Antibody Fv variants against the PpiC domain of SurA

The target is the PpiC domain of the chaperone SurA from Hahella chejuensis.

Target sequence: VEQSKVRHILVQQNELRDEIAAKKLIEEIYGKVQAGEDFAELAKAYSDDAVSAAAGGSLDWVNPGDMVPEFDQMMRETPVGAVSKPFQSTFGWHILQVQD

Starting Fv, numbered sequentially along each chain: VH: EVQLVQSGAEVKKPGASVKVSCKASGYTFTRYKMHWVRQAPGQGLEWIGGIMMIEGFAYYRRKFQGRVTMTADTSTSTVYMELSSLRSEDTAVYYCARRGPGEYGSARGLEYWGQGTLVTVSS VL: DVQVTQSPSSLSASVGDRVTITCRSSQSLDQVYVRSTISWYLHKPGKAPQLLIYDTSNRASGVPDRFSGSGSGTDFTLTISSLQPEDFATYYCLQINGFFPTFGQGTKVEIK

Backbone model:
Amino acid sequence: VEQSKVRHILVQQNELRDEIAAKKLIEEIYGKVQAGEDFAELAKAYSDDAVSAAAGGSLDWVNPGDMVPEFDQMMRETPVGAVSKPFQSTFGWHILQVQD
Amino acid sequence: EVQLVQSGAEVKKPGASVKVSCKASGYTFTRYKMHWVRQAPGQGLEWIGGIMMIEGFAYYRRKFQGRVTMTADTSTSTVYMELSSLRSEDTAVYYCARRGPGEYGSARGLEYWGQGTLVTVSS
Amino acid sequence: DVQVTQSPSSLSASVGDRVTITCRSSQSLDQVYVRSTISWYLHKPGKAPQLLIYDTSNRASGVPDRFSGSGSGTDFTLTISSLQPEDFATYYCLQINGFFPTFGQGTKVEIK
């Protein structure tokens, strides 16, 4: 049974931020990560997932089956150490990094 | 074989604190989060909070926020839950619990449980 | 916060009876990337809870096939097809929604 150590940043779609705005923001965050800004600090500043945001985006070790299909697929497709491109789940946009 | 062994029963007065330990064995301690659940007399099971082992980051049910602290000691594979400002309604059996190993496409429930620790708060 | 309500709170039944317990969750704001799952537990006084069903319908290891789970959306059921003497206990559903598990209030199954 394989686990992945993962961190992520979520930009949620809601009454205050529609899909276009959420996508624009996650793309800006992705650009900042690619430019060398610290993923953990960006998660603390921007992520709408309050629990993991406080932990620098960390989800710790994730078991198979814990995540929705879109997240799980991206997690499996992302090389260890790499940050994924922005991707969408039901109500928001993410980037993730597989740390191990 | 996964085992979760908890510290013994405690009797405390209102206003005191209690620290319950949960020693894990039979698996890689840092690979799984630990949860704490309690049951007061005549009440149902109540989730209190959980902790990420590597990060040492804990998260709690709002009603316990500010009174509970969860910590982990990776060198001894032990998780601690400390509950402060005890009240009589905190009398309960406290359990540590861990989710089962996952399978792709299938999320697991709380499969492994400690034996429980009775905490009695009485004046 | 997610609210989880079980029905009934208690029931009386005889050995051999078919028993159905329901679990209804409220909707709450939660993480959209984590699967919402329902699991079911058996709990007897003096013992730790025992996982029976996970992910709505999967039996945990060693759980007899008389236990089954089903449901979707906000409504879920645990069925015991033929109640046995060892099945008299309190049953709990658990909804895991992101980081925050929420138990139902429990259903006590008593011998008639």

All structures and effects on binding described here are computed predictions, not measurements.

The first mutant changes VH alanine 107 to leucine, and predicted binding is weaker. This CDR-H3 alanine lies lightly against target Gly65 and Asp66. The mutant cannot be placed reliably on the target, but a plausible reading is that leucine is too bulky beside this loop. The starting design remains the parent.

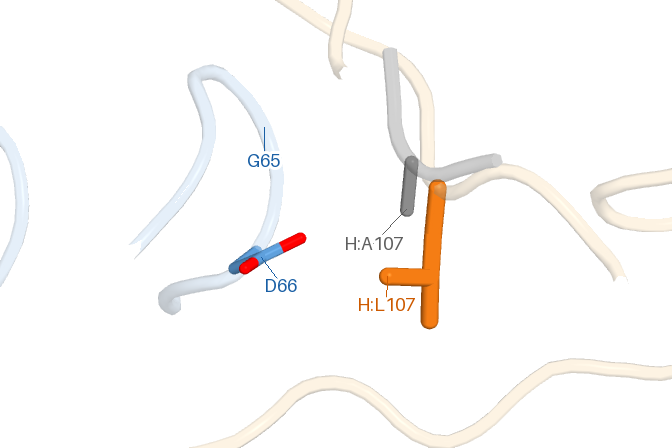
VH alanine 107 to leucine beside target Gly65 and Asp66, with the old side chain in gray, the new one in orange and target residues in blue. In every panel, a dashed line is a polar contact in that particular model; the text counts only contacts that most of the models share.

Changing VH glutamate 55 to threonine, in CDR-H2, also weakens predicted binding. The glutamate hydrogen bonds to target Ser58. Threonine may be too short to reach it, though the mutant's binding geometry is uncertain.

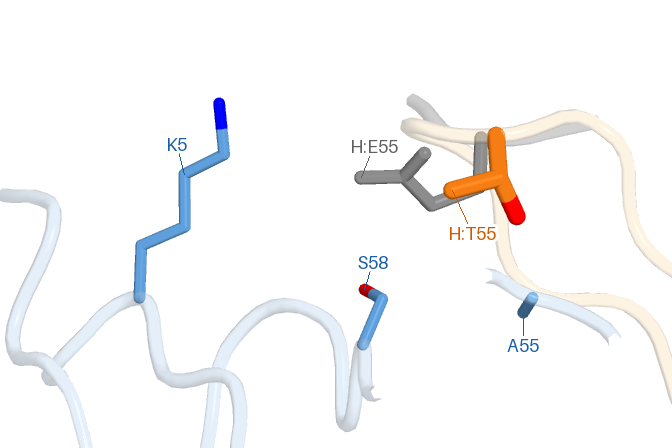
VH glutamate 55 to threonine, with target Lys5, Ala55 and Ser58.

With VH arginine 31 to phenylalanine, predicted binding is much weaker. This CDR-H1 arginine rests against target Gln3 and Trp61 and makes a backbone hydrogen bond to Gln3. No dependable complex emerges for the mutant; a rigid ring may be unable to lie where the flexible arginine does.

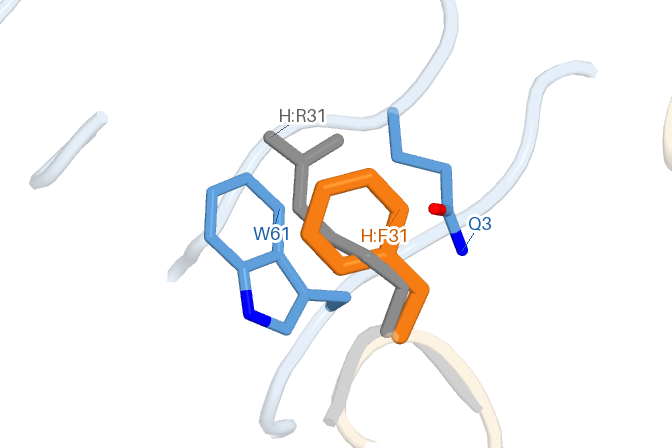
VH arginine 31 to phenylalanine, with target Gln3 and Trp61.

In CDR-L1, VL glutamine 31 to serine leaves predicted binding about the same. The glutamine has no lasting contact with the target, and the serine only grazes target Phe91, so little seems to be at stake. The parent keeps its glutamine.

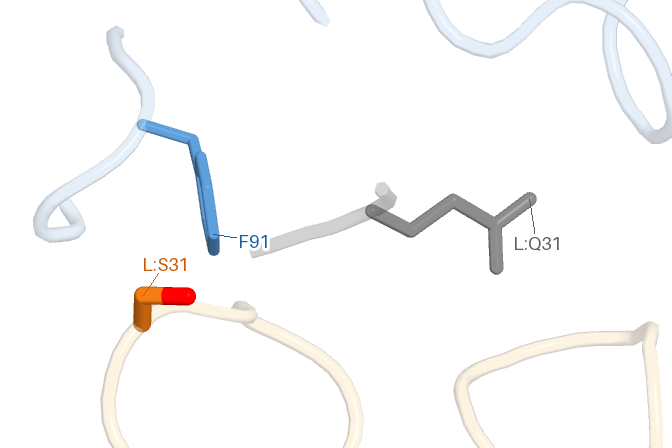
VL glutamine 31 to serine near target Phe91, with the parent laid onto the mutant's pose.

Changing VH arginine 31 to tyrosine makes predicted binding far weaker. The arginine's contacts with target Gln3 and Trp61 again give way to an uncertain pose. Two aromatic rings have now fared alike, which suggests that a hydroxyl cannot stand in for arginine's reach, flexibility or charge.

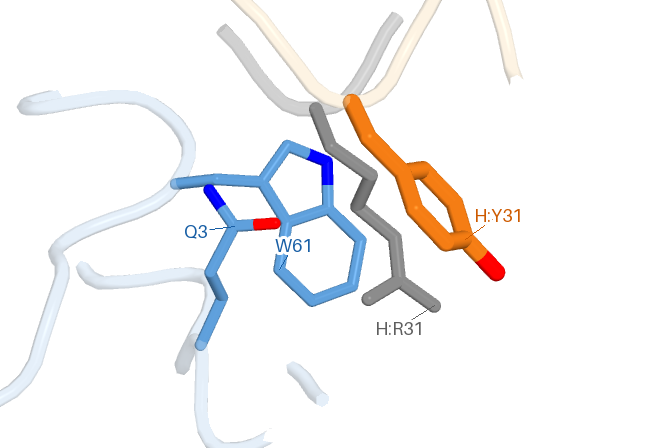
VH arginine 31 to tyrosine, with target Gln3 and Trp61.

The replacement of VH methionine 52 to lysine gives much weaker predicted binding. This CDR-H2 methionine packs against target Asp60, so a salt bridge might seem within reach, yet the mutant settles into no convincing complex. Perhaps the position is too enclosed to repay the cost of stripping water from a charged group.

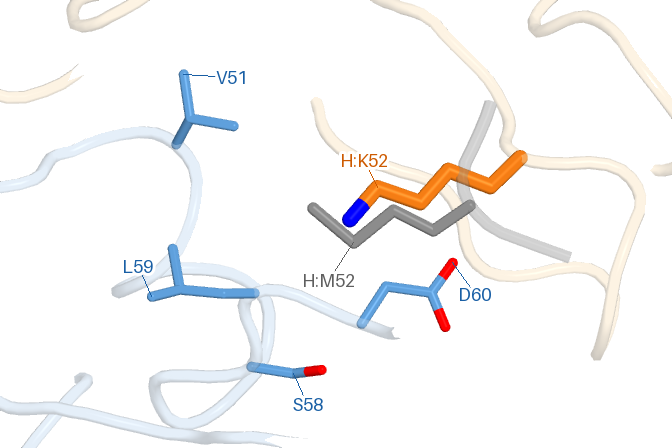
VH methionine 52 to lysine, with target Val51, Ser58, Leu59 and Asp60.

For VH glycine 102 to tyrosine, in CDR-H3, predicted binding is again far weaker. The glycine skims target Val1, Asn63 and Pro64, and the tyrosine's contacts cannot be assigned. The loop probably lacks room for a ring, or needs a backbone conformation that favors glycine.

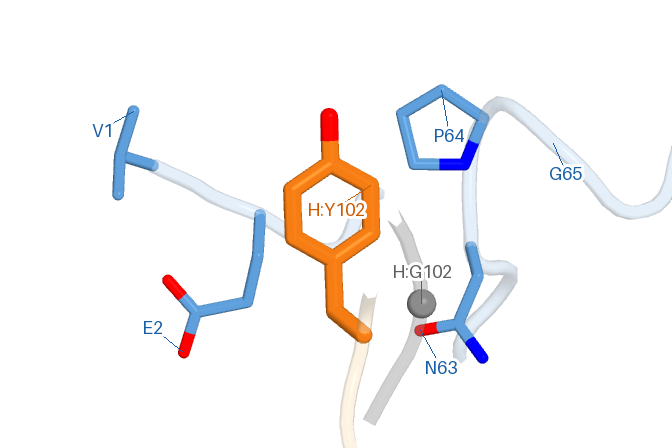
VH glycine 102 to tyrosine, with target Val1, Asn63, Pro64 and their neighbors.

Changing VL tyrosine 33 to leucine greatly weakens predicted binding. This CDR-L1 tyrosine sits in a pocket formed by target His8, Leu10, Asp49, Leu59, Met67, Phe71 and His94. It hydrogen bonds to His8 and Asp49, while its backbone pairs with that of target Val68. The mutant has no trustworthy pose, but leucine is shorter and lacks a hydroxyl, so it presumably neither fills the pocket nor satisfies its polar groups.

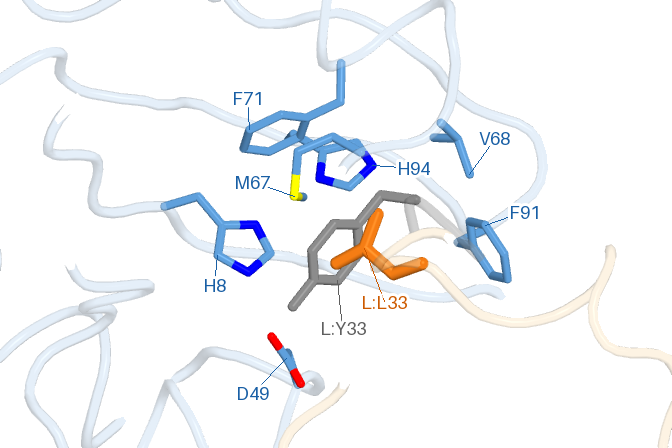
VL tyrosine 33 to leucine, with target residues including His8, Asp49, Met67, Phe71 and His94.

The next mutant combines VL valine 32 to glycine with VL glycine 98 to phenylalanine, and predicted binding is stronger. In CDR-L1, the valine's packing against target Phe91 is exchanged for a backbone hydrogen bond from Gly32 to target Thr90. In CDR-L3, where Gly98 has no consistent contact, the new ring lies against target Leu59, Val62, Asp66 and Met67. VH Lys33 meanwhile loses its hydrogen bond to the backbone of target Leu59. Covering this largely hydrophobic patch and gaining the backbone bond could both help, and their contributions cannot be separated. The double mutant becomes the parent.

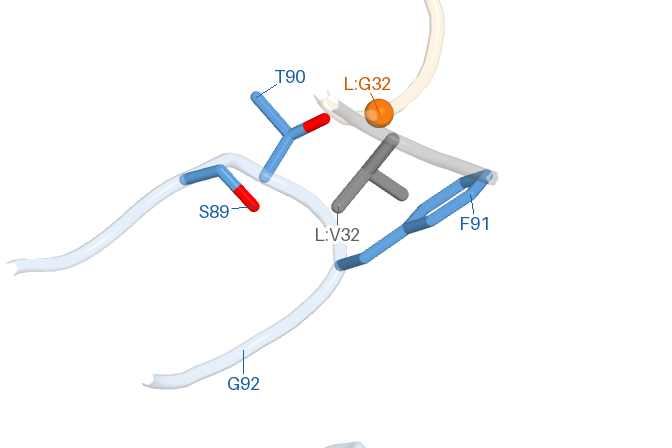
VL valine 32 to glycine, with target Ser89, Thr90, Phe91 and Gly92.

With VH methionine 53 to isoleucine, predicted binding is stronger again. Both residues only brush target Asp60, so direct contact does not explain the gain. Elsewhere, VH Lys33 recovers its bond to target Leu59, VH Glu55 packs against target Asp60, and VH Glu103 pairs backbones with target Gly65. The branched side chain may act indirectly by steadying CDR-H2. This replacement is carried forward.

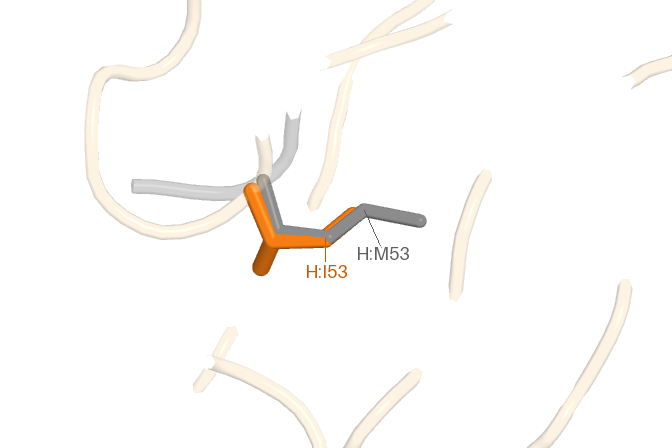
VH methionine 53 to isoleucine, with no target residue near enough to draw.

Together, VH proline 101 to asparagine and VL phenylalanine 99 to valine make predicted binding much weaker. In CDR-H3, the proline's glancing contacts with target Asn63 and Pro64 give way to asparagine packing against target Val1. In CDR-L3, the phenylalanine spans target Val51 and Leu59, whereas valine reaches only Val51. VH Glu103 also loses its backbone bond to target Gly65, and VL Tyr33 its packing against target Leu59 and Met67. A looser CDR-H3, poorer hydrophobic coverage or both could be responsible.

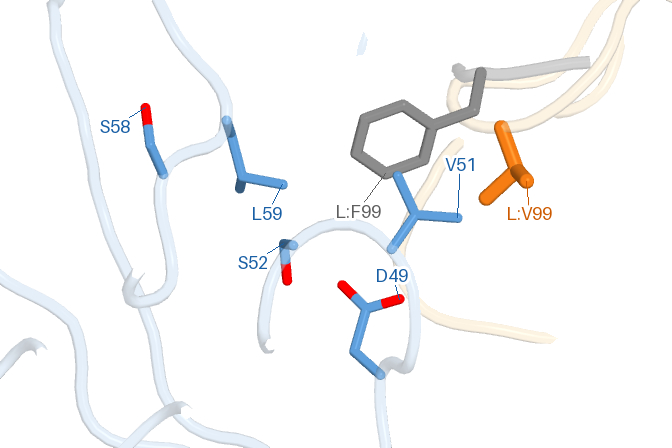
VL phenylalanine 99 to valine, with target Val51, Ser52, Leu59 and nearby residues.

Changing VL tyrosine 33 to arginine leaves predicted binding far weaker. The parent's tyrosine still occupies its pocket and hydrogen bonds to target Asp49. Arginine could in principle pair with that aspartate, but no reliable complex results. Taken with the leucine mutant, this suggests that the pocket prefers a neutral aromatic ring with a polar tip.

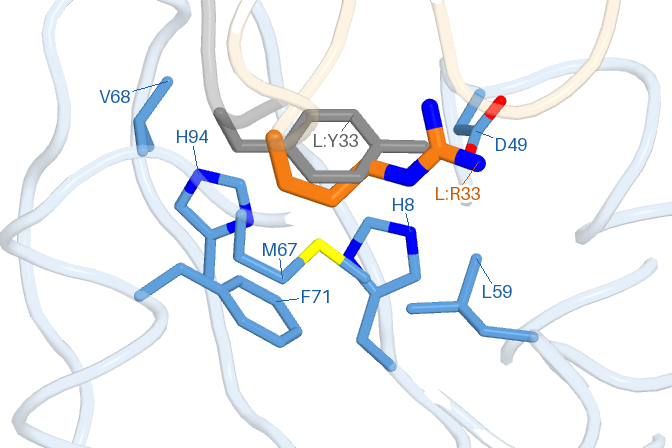
VL tyrosine 33 to arginine, with target residues including His8, Asp49, Leu59, Phe71 and His94.

For VL phenylalanine 98 to lysine, predicted binding is much weaker. The lysine keeps the ring's packing partners, target Leu59, Val62, Asp66 and Met67, and adds a salt bridge to Asp66 and hydrogen bonds to the backbones of target Leu59 and Trp61. VH Ile54 also gains packing against target Lys5. However, VH Lys33 loses its bond to target Leu59, VH Glu55 its packing against target Asp60, and VL Tyr33 its packing against target Met67. The new polar contacts probably do not pay for burying a charge on a hydrophobic patch, and the two lysines may compete for the same stretch of backbone.

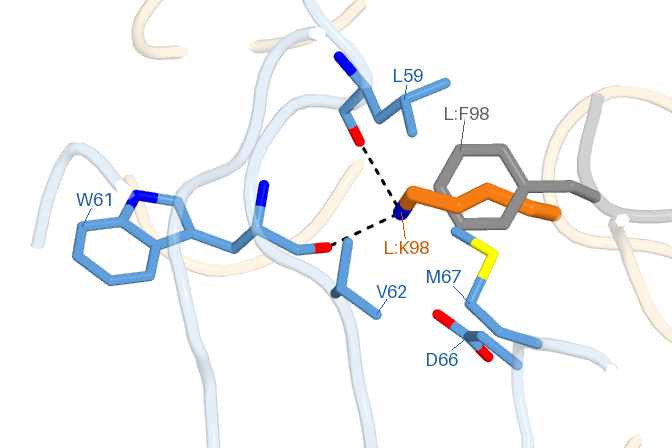
VL phenylalanine 98 to lysine, with target Leu59, Trp61, Val62, Asp66 and Met67.

In CDR-H3, VH serine 106 to histidine has essentially no effect on predicted binding. Either residue makes only slight contact with target Pro64 and Gly65. New packing of VH Tyr104 against target Pro64 and of VL Gln31 against target Phe91 may offset the loss of the backbone bond between VH Glu103 and target Gly65. The serine stays.

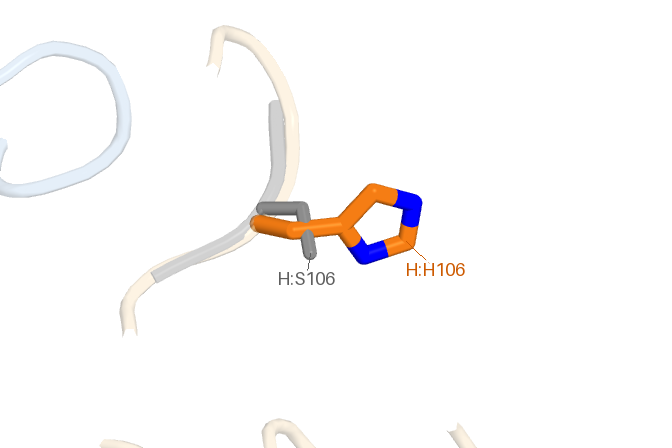
VH serine 106 to histidine, with no target residue close enough to show.

Trimming VL valine 34 to alanine strengthens predicted binding. The CDR-L1 valine packs against target Met67, while alanine only grazes target Asp66, Met67 and Val68. VL Tyr33 also loses its packing against Met67, and VL Phe99 gains contact with target Ser52. These contacts offer no clear explanation, although a smaller side chain might let the VL loops seat more comfortably. The alanine joins the parent.

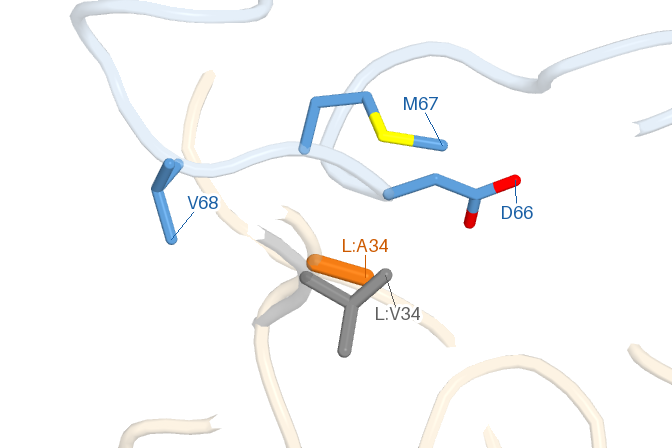
VL valine 34 to alanine, with target Asp66, Met67 and Val68.

Pairing VH glycine 102 to valine with VL phenylalanine 99 to lysine gives far weaker predicted binding. In the parent, the glycine just reaches target Pro64 and the phenylalanine covers target Val51, Ser52 and Leu59; the mutant's placement is unresolved. Crowding in CDR-H3 and loss of the aromatic contact would each fit earlier mutants, so neither replacement can be singled out.

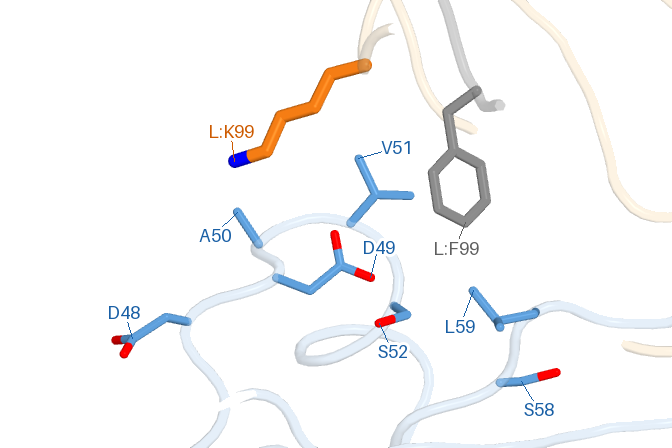
VL phenylalanine 99 to lysine near target Asp49, Val51, Ser52 and Leu59, with the mutant laid onto the parent's pose.

With VH isoleucine 54 to serine, predicted binding is stronger. The CDR-H2 isoleucine sits loosely by target Lys5, Asp60 and Trp61, whereas serine hydrogen bonds to Lys5 and makes a backbone hydrogen bond to Asp60. A small polar residue appears better matched to these charged strand residues, and the mutant becomes the parent.

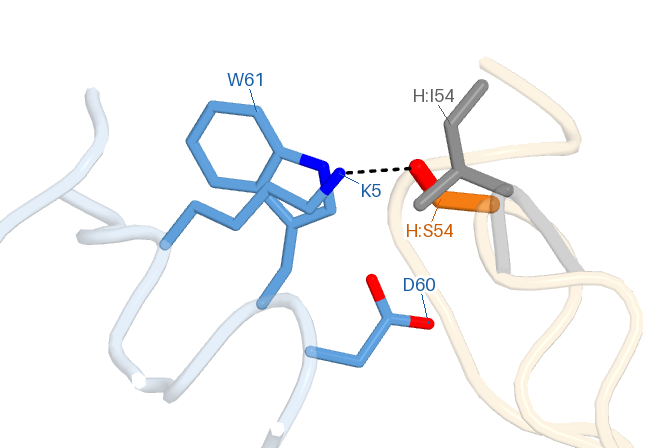
VH isoleucine 54 to serine, with target Lys5, Asp60 and Trp61.

Changing VH tyrosine 104 to aspartate leaves predicted binding roughly unchanged. This CDR-H3 tyrosine has only marginal contact with target Pro64, Gly65, Asp72 and Arg76. The aspartate finds no steady partner, not even Arg76, and VH Glu103 loses a backbone bond to target Pro64. The position seems peripheral, and the replacement is not kept.

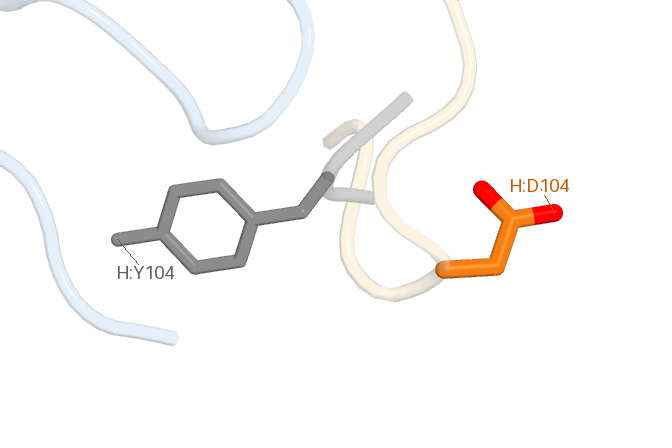
VH tyrosine 104 to aspartate, with the parent laid onto the mutant's pose and no target residue near enough to draw.

The best design therefore carries VH methionine 53 to isoleucine and isoleucine 54 to serine, together with VL valine 32 to glycine, valine 34 to alanine and glycine 98 to phenylalanine. Its predicted binding is far stronger than that of the starting Fv, and its interface is modelled with confidence.

Final Fv: VH: EVQLVQSGAEVKKPGASVKVSCKASGYTFTRYKMHWVRQAPGQGLEWIGGIMISEGFAYYRRKFQGRVTMTADTSTSTVYMELSSLRSEDTAVYYCARRGPGEYGSARGLEYWGQGTLVTVSS VL: DVQVTQSPSSLSASVGDRVTITCRSSQSLDQGYARSTISWYLHKPGKAPQLLIYDTSNRASGVPDRFSGSGSGTDFTLTISSLQPEDFATYYCLQINFFFPTFGQGTKVEIK

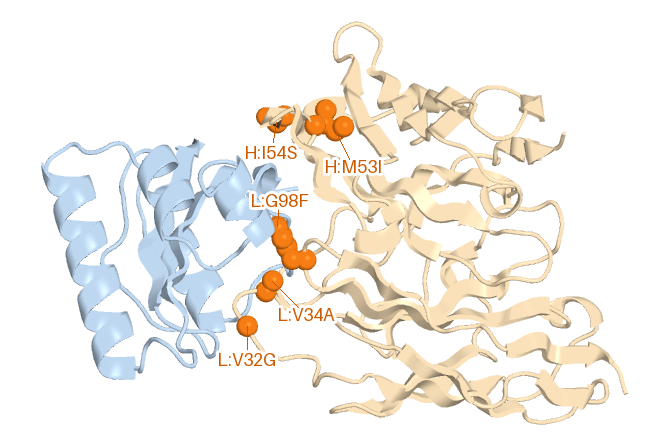
The final complex, with the target in pale blue, the Fv in pale orange and the side chains that differ from the start as orange spheres.

For this target, the predictions favor an aromatic core supplied by VL. VL Tyr33 fills the pocket around target His8, Phe71 and His94 and hydrogen bonds to target Asp49. VL Phe98 covers target Leu59 and Met67, and VL Phe99 spans target Val51 and Leu59, though its replacements come only in double mutants. Small residues are favored on either side of the tyrosine: alanine at VL 34 and, on the evidence of a paired replacement, glycine at VL 32. VL Arg35, which is never varied, hydrogen bonds to the target backbone at Gly65 and Asp66.

From VH, the predictions favor a more polar surface: Arg31 against target Gln3 and Trp61, and a small hydrogen-bonding Ser54 and a long acidic Glu55 by target Lys5, Ser58 and Asp60. Methionine at VH 52 and isoleucine at VH 53 are the preferred nonpolar neighbors, while VH 104, VH 106 and VL 31 tolerate the replacements tried. The models argue against aromatic rings at VH 31, bulk at VH 102 or 107, leucine or arginine in the tyrosine pocket, and lysine at VH 52 or VL 98, even though a target aspartate lies beside each.